Nanobody substitutions against a PaaI family thioesterase

The target is a PaaI family thioesterase from Lolliginicoccus: MPPIDTDQPRTRSIINAFIQQSIPAVPRLGIEVVELREGRAVSALPLEGNANHFGAMYAGSLFCAGELLAGVLVAPSFDFAAYYPTVKHLAIDYLRPARTDVLATAELDTTTLERMRADVTAQGRASWQLDVEITDTSGEIVATMSGECQVRSWT

The starting binder is a nanobody, numbered sequentially along its chain: QVQLVESGGGLVQAGGSLRLSCAASGSKNMPVRMGWYRQAPGKQREVVATSRLFLGDEYADSVKGRFTISRDNDKNTVDLQMNNLKPEDTADYYCRALIPGPYPKLGDYWGQGTQVTVSS

Predicted starting complex, target first:
């Protein structure tokens, strides 16, 4: 495995290419992964093209920016030739209108990643909790997400 | 249908170089793994190098420092730059790709192979 304590710009570039080819709805919303390393992922969602008729960010676009991180966050840690990510449940709380571009941020700590590796070895799958903070350009939290996700063996 | 087409094999003097190329076509999804395997006469097929989509590349110990795998995700191609070739590198070289298919399949595809002969 490559070292987990360094930036992986190759992985970030490749994940955006993968998204563009595999999930065309995501780039149509303008969503890009702007930070990716083991245990941390950030997506960016532009207000341009995603505003509702009040000029605030469309709620569906906010959900998509965060939901994308369910697969993106585990990509540096789990070989997609052996495993694939799924979402079991995901909920979003809309806390205030977003009137700027936003960032969606998710993290996993090393202890959780180690437990997940043990679980996939033992059972062919691992459940984990996704928590997302969505922030505007001032740093205000405009939405939060929480849900249950899995990494599952193809076999 | 998914096809893997190798090119670049041939005869080369020891110490020389060759570049193998493999193109994957016929799939809507990017391969999550592409790589090179080889089989010398009378031996079992062995992994030479793999390129994993979101993880680092891997090499057999016998080729580290001499061979470099590189991947072009726009073209779904994988190349193997082989430098400082030795007679023991003589083998048929095969491209392999793992490609997500229609739900819930992970397809496992092999090329037909390209011969590399390294003469003393």
């Amino acid at each position: 495995m490559p070292p987990i304590d360094t930036d992986q710009p190759r992985t970030r570039s490749i994940i955006n290419a993968f998204i563009q080819q595999s999930i065309p709805a995501v780039p149509r919303l303008g969503i890009e992964v702007v930070e990716l390393r083991e245990g941390r992922a950030v997506s960016a969602l532009p207000l341009e093209g995603n505003a509702n008729h009040f000029g605030a960010m469309y709620a569906g676009s906010l959900f998509c920016a965060g939901e994308l991180l369910a697969g993106v966050l585990v990509a540096p840690s789990f070989d997609f030739a052996a495993y694939y990510p799924t979402v079991k449940h995901l909920a979003i709380d809309y806390l205030r209108p977003a009137r700027t571009d936003v960032l969606a941020t998710a993290e996993l700590d090393t202890t959780t990643l180690e437990r997940m590796r043990a679980d996939v070895t033992a059972q062919g799958r691992a459940s984990w909790q996704l928590d997302v903070e969505i922030t505007d350009t001032s740093g205000e939290i405009v939405a939060t997400m929480s849900g249950e996700c899995q990494v599952r063996s193809w076999t | 249908q998914v096809q893997l087409v190798e090119s670049g094999g041939g005869l080369v003097q020891a110490g020389g170089s060759l570049r193998l190329s493999c193109a994957a076509s016929g799939s809507k999804n990017m391969p999550v793994r592409m790589g090179w395997y080889r089989q010398a006469p009378g031996k079992q097929r062995e992994v030479v190098a793999t390129s994993r989509l979101f993880l680092g590349d891997e090499y057999a110990d016998s080729v580290k420092g001499r061979f470099t795998i590189s991947r072009d995700n726009d073209k779904n191609t994988v190349d193997l730059q082989m430098n400082n070739l030795k007679p023991e590198d003589t083998a048929d070289y095969y491209c392999r790709a793992l490609i997500p298919g229609p739900y819930p399949k992970l397809g496992d595809y092999w090329g037909q192979g390209t011969q590399v002969t390294v003469s003393s």

All structures and binding effects here are predictions, not measurements, and may be mistaken.

We begin with F54L+P104R. Binder F54, in CDR2, lies against target I14, I15, F18, A75 and F80, while P104, in CDR3, grazes target W154. Predicted binding improves, and this candidate becomes the reference, the design on which further substitutions are made and judged. L54 sits against target T11, I14, A75 and P76, R104 reaches target Y84, and binder V32 gains target F18. The smaller leucine may make room for V32, though either substitution could contribute.

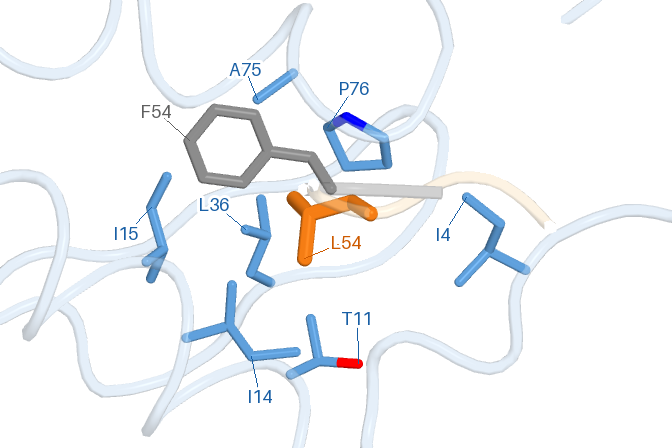
F54L near target T11, I14, A75 and P76, with the old side chain gray, the new one orange and target residues blue. Here and below, any dashes link polar atoms that lie close in one sampled model; the discussion ignores those that don't recur across predictions.

N29R+K105E changes two peripheral residues: binder N29, in CDR1, brushes target Q21 and S22, and K105 brushes target W154. Provided both are present, the modelled hold tightens, and the pair joins the reference. R29 rests on target S22, E105 stays marginal, and binder L55 picks up target F78. These modest changes do not reveal which substitution matters.

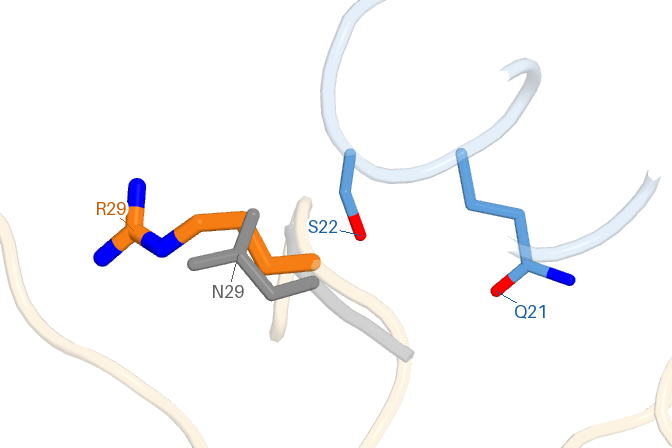
N29R beside target Q21 and S22.

In the reference, binder R52 forms a salt bridge with target D79, and P100 lies on target W154. R52F+P100R deserves a look because it severely impairs predicted binding. F52 still meets D79 but cannot pair with its charge; R100 keeps W154 and hydrogen bonds to the backbone of target F80. Backbone hydrogen bonds around target Q21 and S22 also rearrange. The cost could come from either site.

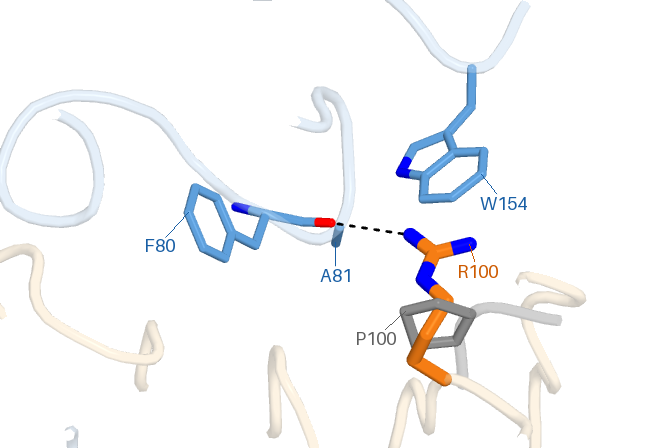
P100R with target F80, A81 and W154.

R33N removes a CDR1 arginine that forms a salt bridge with target D79 and leans on A81. With it in place, the binder is predicted to outperform the reference, so N33 is carried forward. The asparagine only skims A81, and the contacts do not explain the gain. Perhaps the salt bridge does not repay the cost of desolvating and ordering a long arginine.

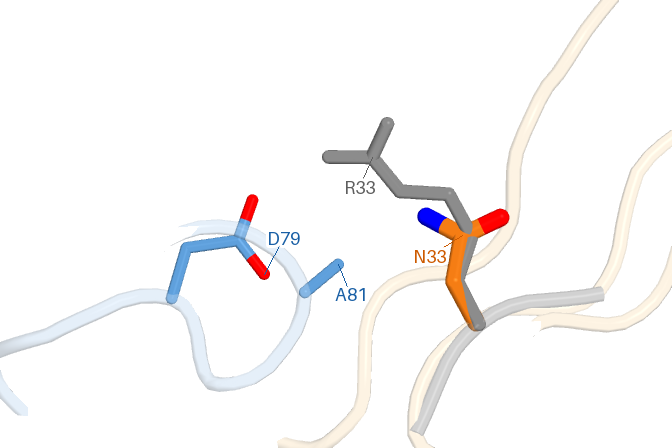
R33N beside target D79 and A81.

L106F enlarges a CDR3 leucine seated against target A81 and W154. The computed consequence is much worse binding, and the reference keeps its leucine. The candidate has no reliable placement on the target, so there are no new contacts to read. A rigid ring may simply fit this spot poorly.

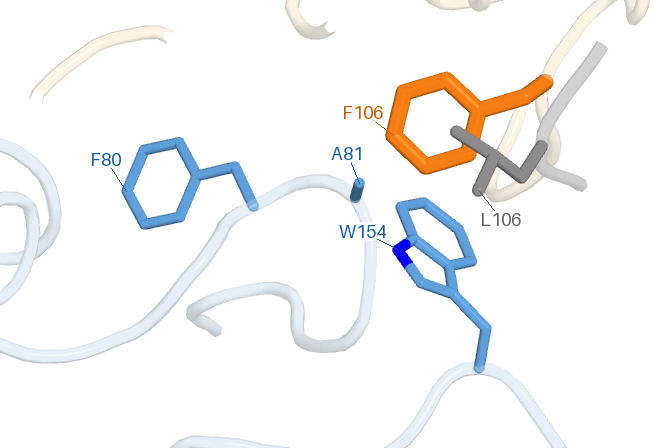
L106F with target F80, A81 and W154.

L54R+P100V replaces the leucine lying among target T11, I14, A75 and P76, and the proline on target W154. Given both, the binder's grip is expected to loosen sharply. Its position again becomes uncertain. Putting a charge into a largely nonpolar site is a plausible cause, although the valine may share the blame.

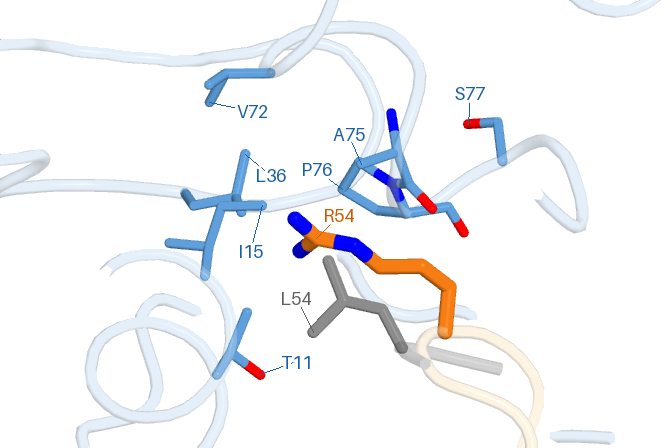
L54R, laid onto the earlier design's pose, near target T11, I15, A75 and P76.

R29G strips away the side chain resting on target S22. It is informative because predicted binding hardly moves, and the reference stands. G29 only brushes target Q21 and S22, while binder L53 gains target F80. The arginine's contact appears dispensable.

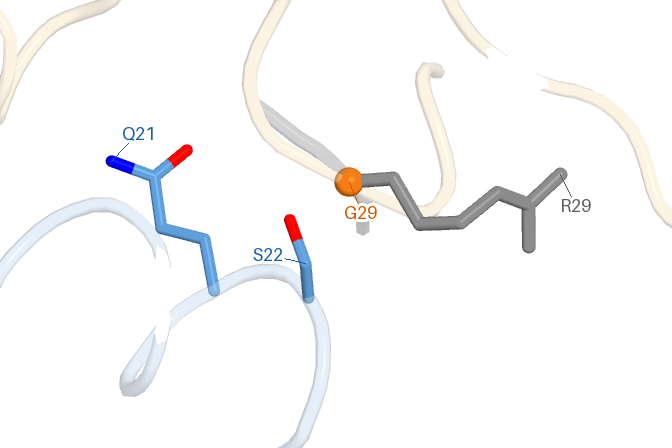
R29G beside target Q21 and S22.

P100L changes only the CDR3 proline that lies on target W154. With leucine there, the candidate falls below the reference in predicted binding. L100 keeps W154 and even adds target F18, so lost contact is not the explanation. Proline's constrained backbone may help hold the loop in a useful shape.

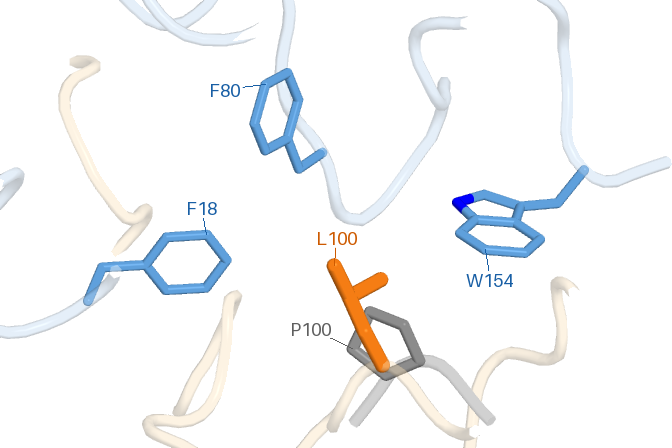
P100L among target F18, F80 and W154.

L54F restores the starting phenylalanine where leucine touches target T11, I14, A75 and P76. The effect of this reversal is weaker modelled binding. The ring returns to target I14, I15, F18, A75 and F80, and binder V32 loses F18. This isolates a preference for leucine over phenylalanine, probably because leucine fills its own site while leaving F18 accessible to V32.

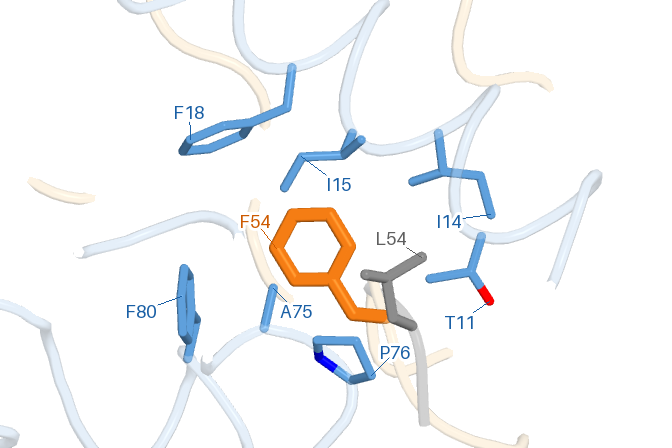
L54F among target I14, I15, F18, A75 and F80.

R29A+E105V removes two binder charges, one lying on target S22 and the other just reaching W154. With both substitutions present, the predicted hold stays about the same, and neither is adopted. A29 still meets S22, and V105 remains at the fringe of W154. Neither position seems to depend on its charge.

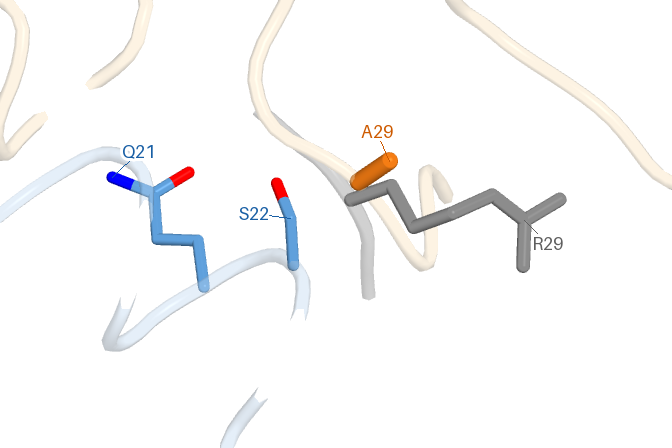
R29A next to target Q21 and S22.

Binder L53 lies against target I14 and F18, while L98 grazes target A81. L53I+L98I merits attention because these conservative swaps greatly weaken computed binding. I53 keeps F18 but loses I14, and I98 closes on A81 as binder L106 leaves it. Binder L54 gains target I4, but R29 and M30 lose their contacts with target S22. Branching nearer the backbone at either site may shift how the whole binder sits.

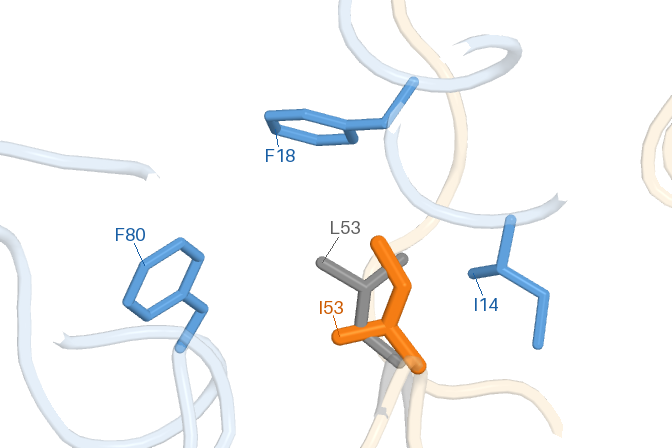
L53I with target I14, F18 and F80.

M30I+V32L alters CDR1, where M30 covers target A17, F18 and Q21 and makes a backbone hydrogen bond to S22, and V32 meets target F18, F80 and A81. So modified, the binder is predicted to fall far short of the reference. Both side chains keep their neighbours, but residue 30's hydrogen bond moves to Q21. Binder N73 loses its own bond to Q21, R29 leaves S22, and L54 leaves target P76. The new shapes probably disturb a close fit.

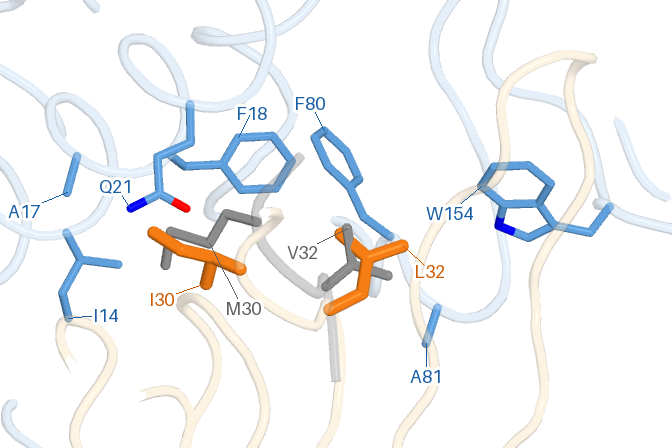
M30I and V32L among target A17, F18, Q21, F80 and A81.

R52I+L54F changes an arginine that now only skims target M1 and D79, along with the leucine against target T11, I14, A75 and P76. The predicted result is a large loss of binding. I52 hardly reaches D79, and F54 again turns toward target I15, F18 and F80. Since the drop exceeds that for L54F alone, R52 may contribute despite its sparse contacts, perhaps through attraction to D79.

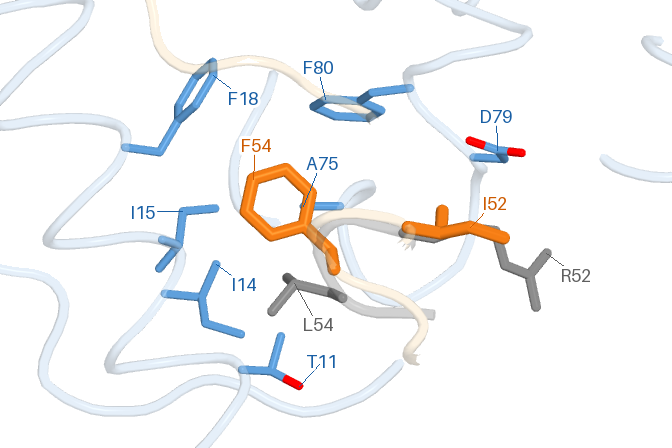
L54F and R52I with target I14, F18, D79 and F80.

G56Y+L106V adds a ring to a CDR2 glycine that brushes target M1 and shortens the leucine on target A81 and W154. When both are present, the modelled grip loosens. Y56 finds target P3, while V106 retains only W154. Valine may be too short to span both partners, though losing glycine's flexibility could also matter.

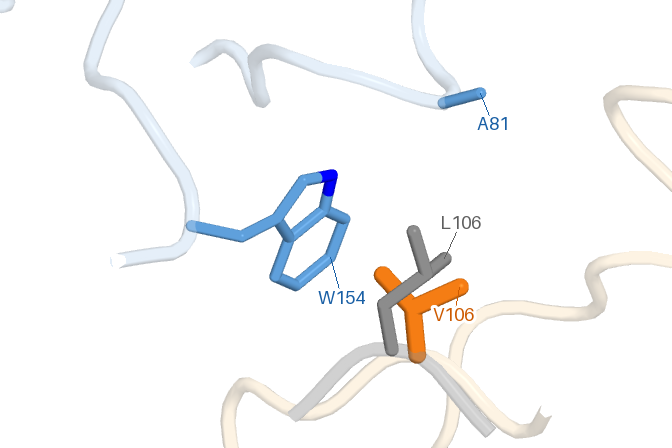
L106V beside target A81 and W154.

L54I+L98V revisits the leucine among target T11, I14, A75 and P76 and the one grazing target A81. The pair is notable for strongly impairing predicted binding. I54 keeps those partners and adds target I15, and V98 settles on A81. Farther away, binder R29 and M30 lose target S22, M30 bonds to target Q21 instead, and binder N76 loses its hydrogen bond to Q21. Local gains seem to come at the expense of that edge.

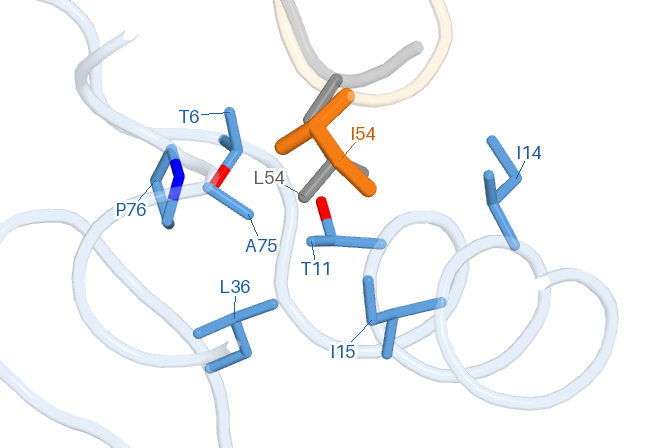
L54I among target T11, I14, I15, A75 and P76.

R29G+R104M replaces the binder arginines resting on target S22 and Y84, respectively. Carrying both, the candidate roughly matches the reference in predicted binding and does not replace it. G29 only skims target Q21 and S22, while M104 preserves the Y84 contact. That tyrosine may need only a long side chain to lie against, charged or not.

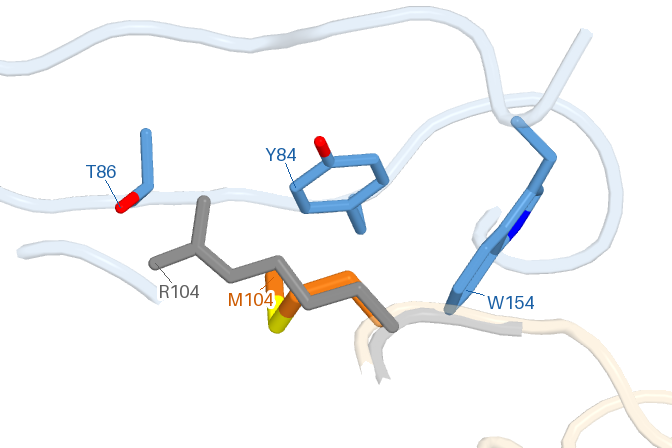
R104M with target Y84, T86 and W154.

L53P+E105P puts prolines where binder L53 meets target I14 and F18 and where E105 brushes target W154. The consequence is far poorer computed binding. No dependable bound arrangement emerges. Proline could distort either loop, and at position 53 it also removes a leucine that covers the target helix.

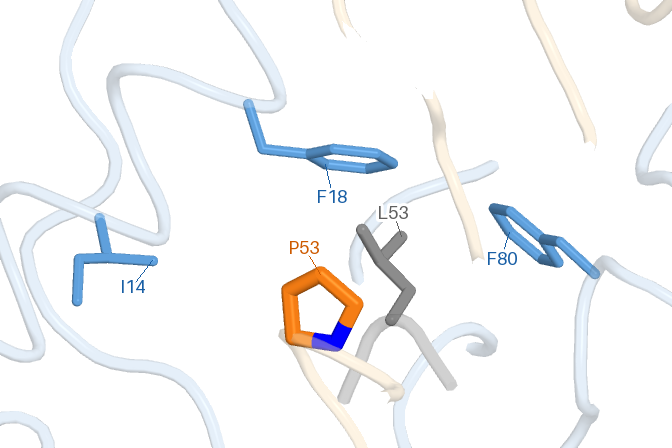
L53P near target I14, F18 and F80.

V32W+G56V enlarges the valine against target F18, F80 and A81 and the glycine near target M1. Once both are in, the hold is expected to slacken greatly. W32 trades A81 for target A75, and V56 contacts target M1, P2 and P3. Binder N33 gains a hydrogen bond to target D79 and L98 meets A81, but L54 loses target P76. The indole may crowd L54, although its effect cannot be separated from the valine's.

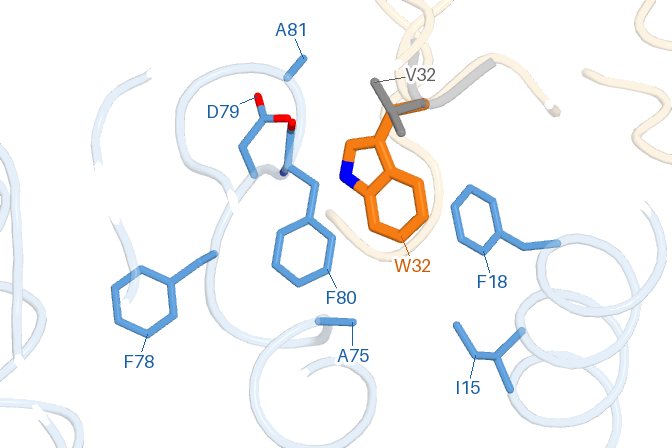
V32W among target F18, A75, F80 and A81.

The best design overall carries N29R+R33N+F54L+P104R+K105E and is predicted to bind far better than the start, with a confidently modelled interface: QVQLVESGGGLVQAGGSLRLSCAASGSKRMPVNMGWYRQAPGKQREVVATSRLLLGDEYADSVKGRFTISRDNDKNTVDLQMNNLKPEDTADYYCRALIPGPYRELGDYWGQGTQVTVSS

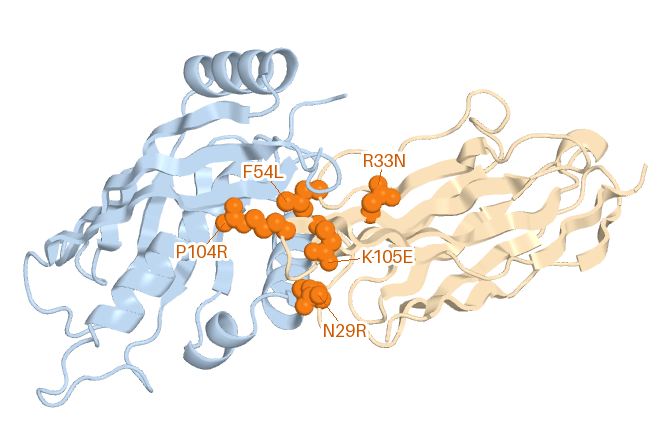
The whole final complex, with the target pale blue, the binder pale orange and side chains that differ from the start as orange spheres.

For this target, the predictions favor moderately sized nonpolar side chains fitted against its I14 to F18 helical face and its A75 to A81 stretch. Binder M30, V32, L53, L54 and L55 supply that surface, while P100 and L106 cover target W154. Single substitutions support leucine over phenylalanine at 54 and 106, proline over leucine at 100, and asparagine over arginine at 33, even at the price of a salt bridge. The case for keeping binder M30, V32, R52 and L53 rests on paired changes, and L55 is untested.

The predictions also favor preserving the hydrogen bonds from binder M30 to target S22 and from framework N73 and N76 to target Q21, since several much poorer candidates disturb them. Binder positions 29 and 105 are permissive among the tolerated candidates, and 104 accepts arginine or methionine against target Y84. What they discourage is added bulk, charge or branching near the backbone within the nonpolar patch, along with new prolines in the loops. An extra local contact counts for little when the surrounding fit suffers.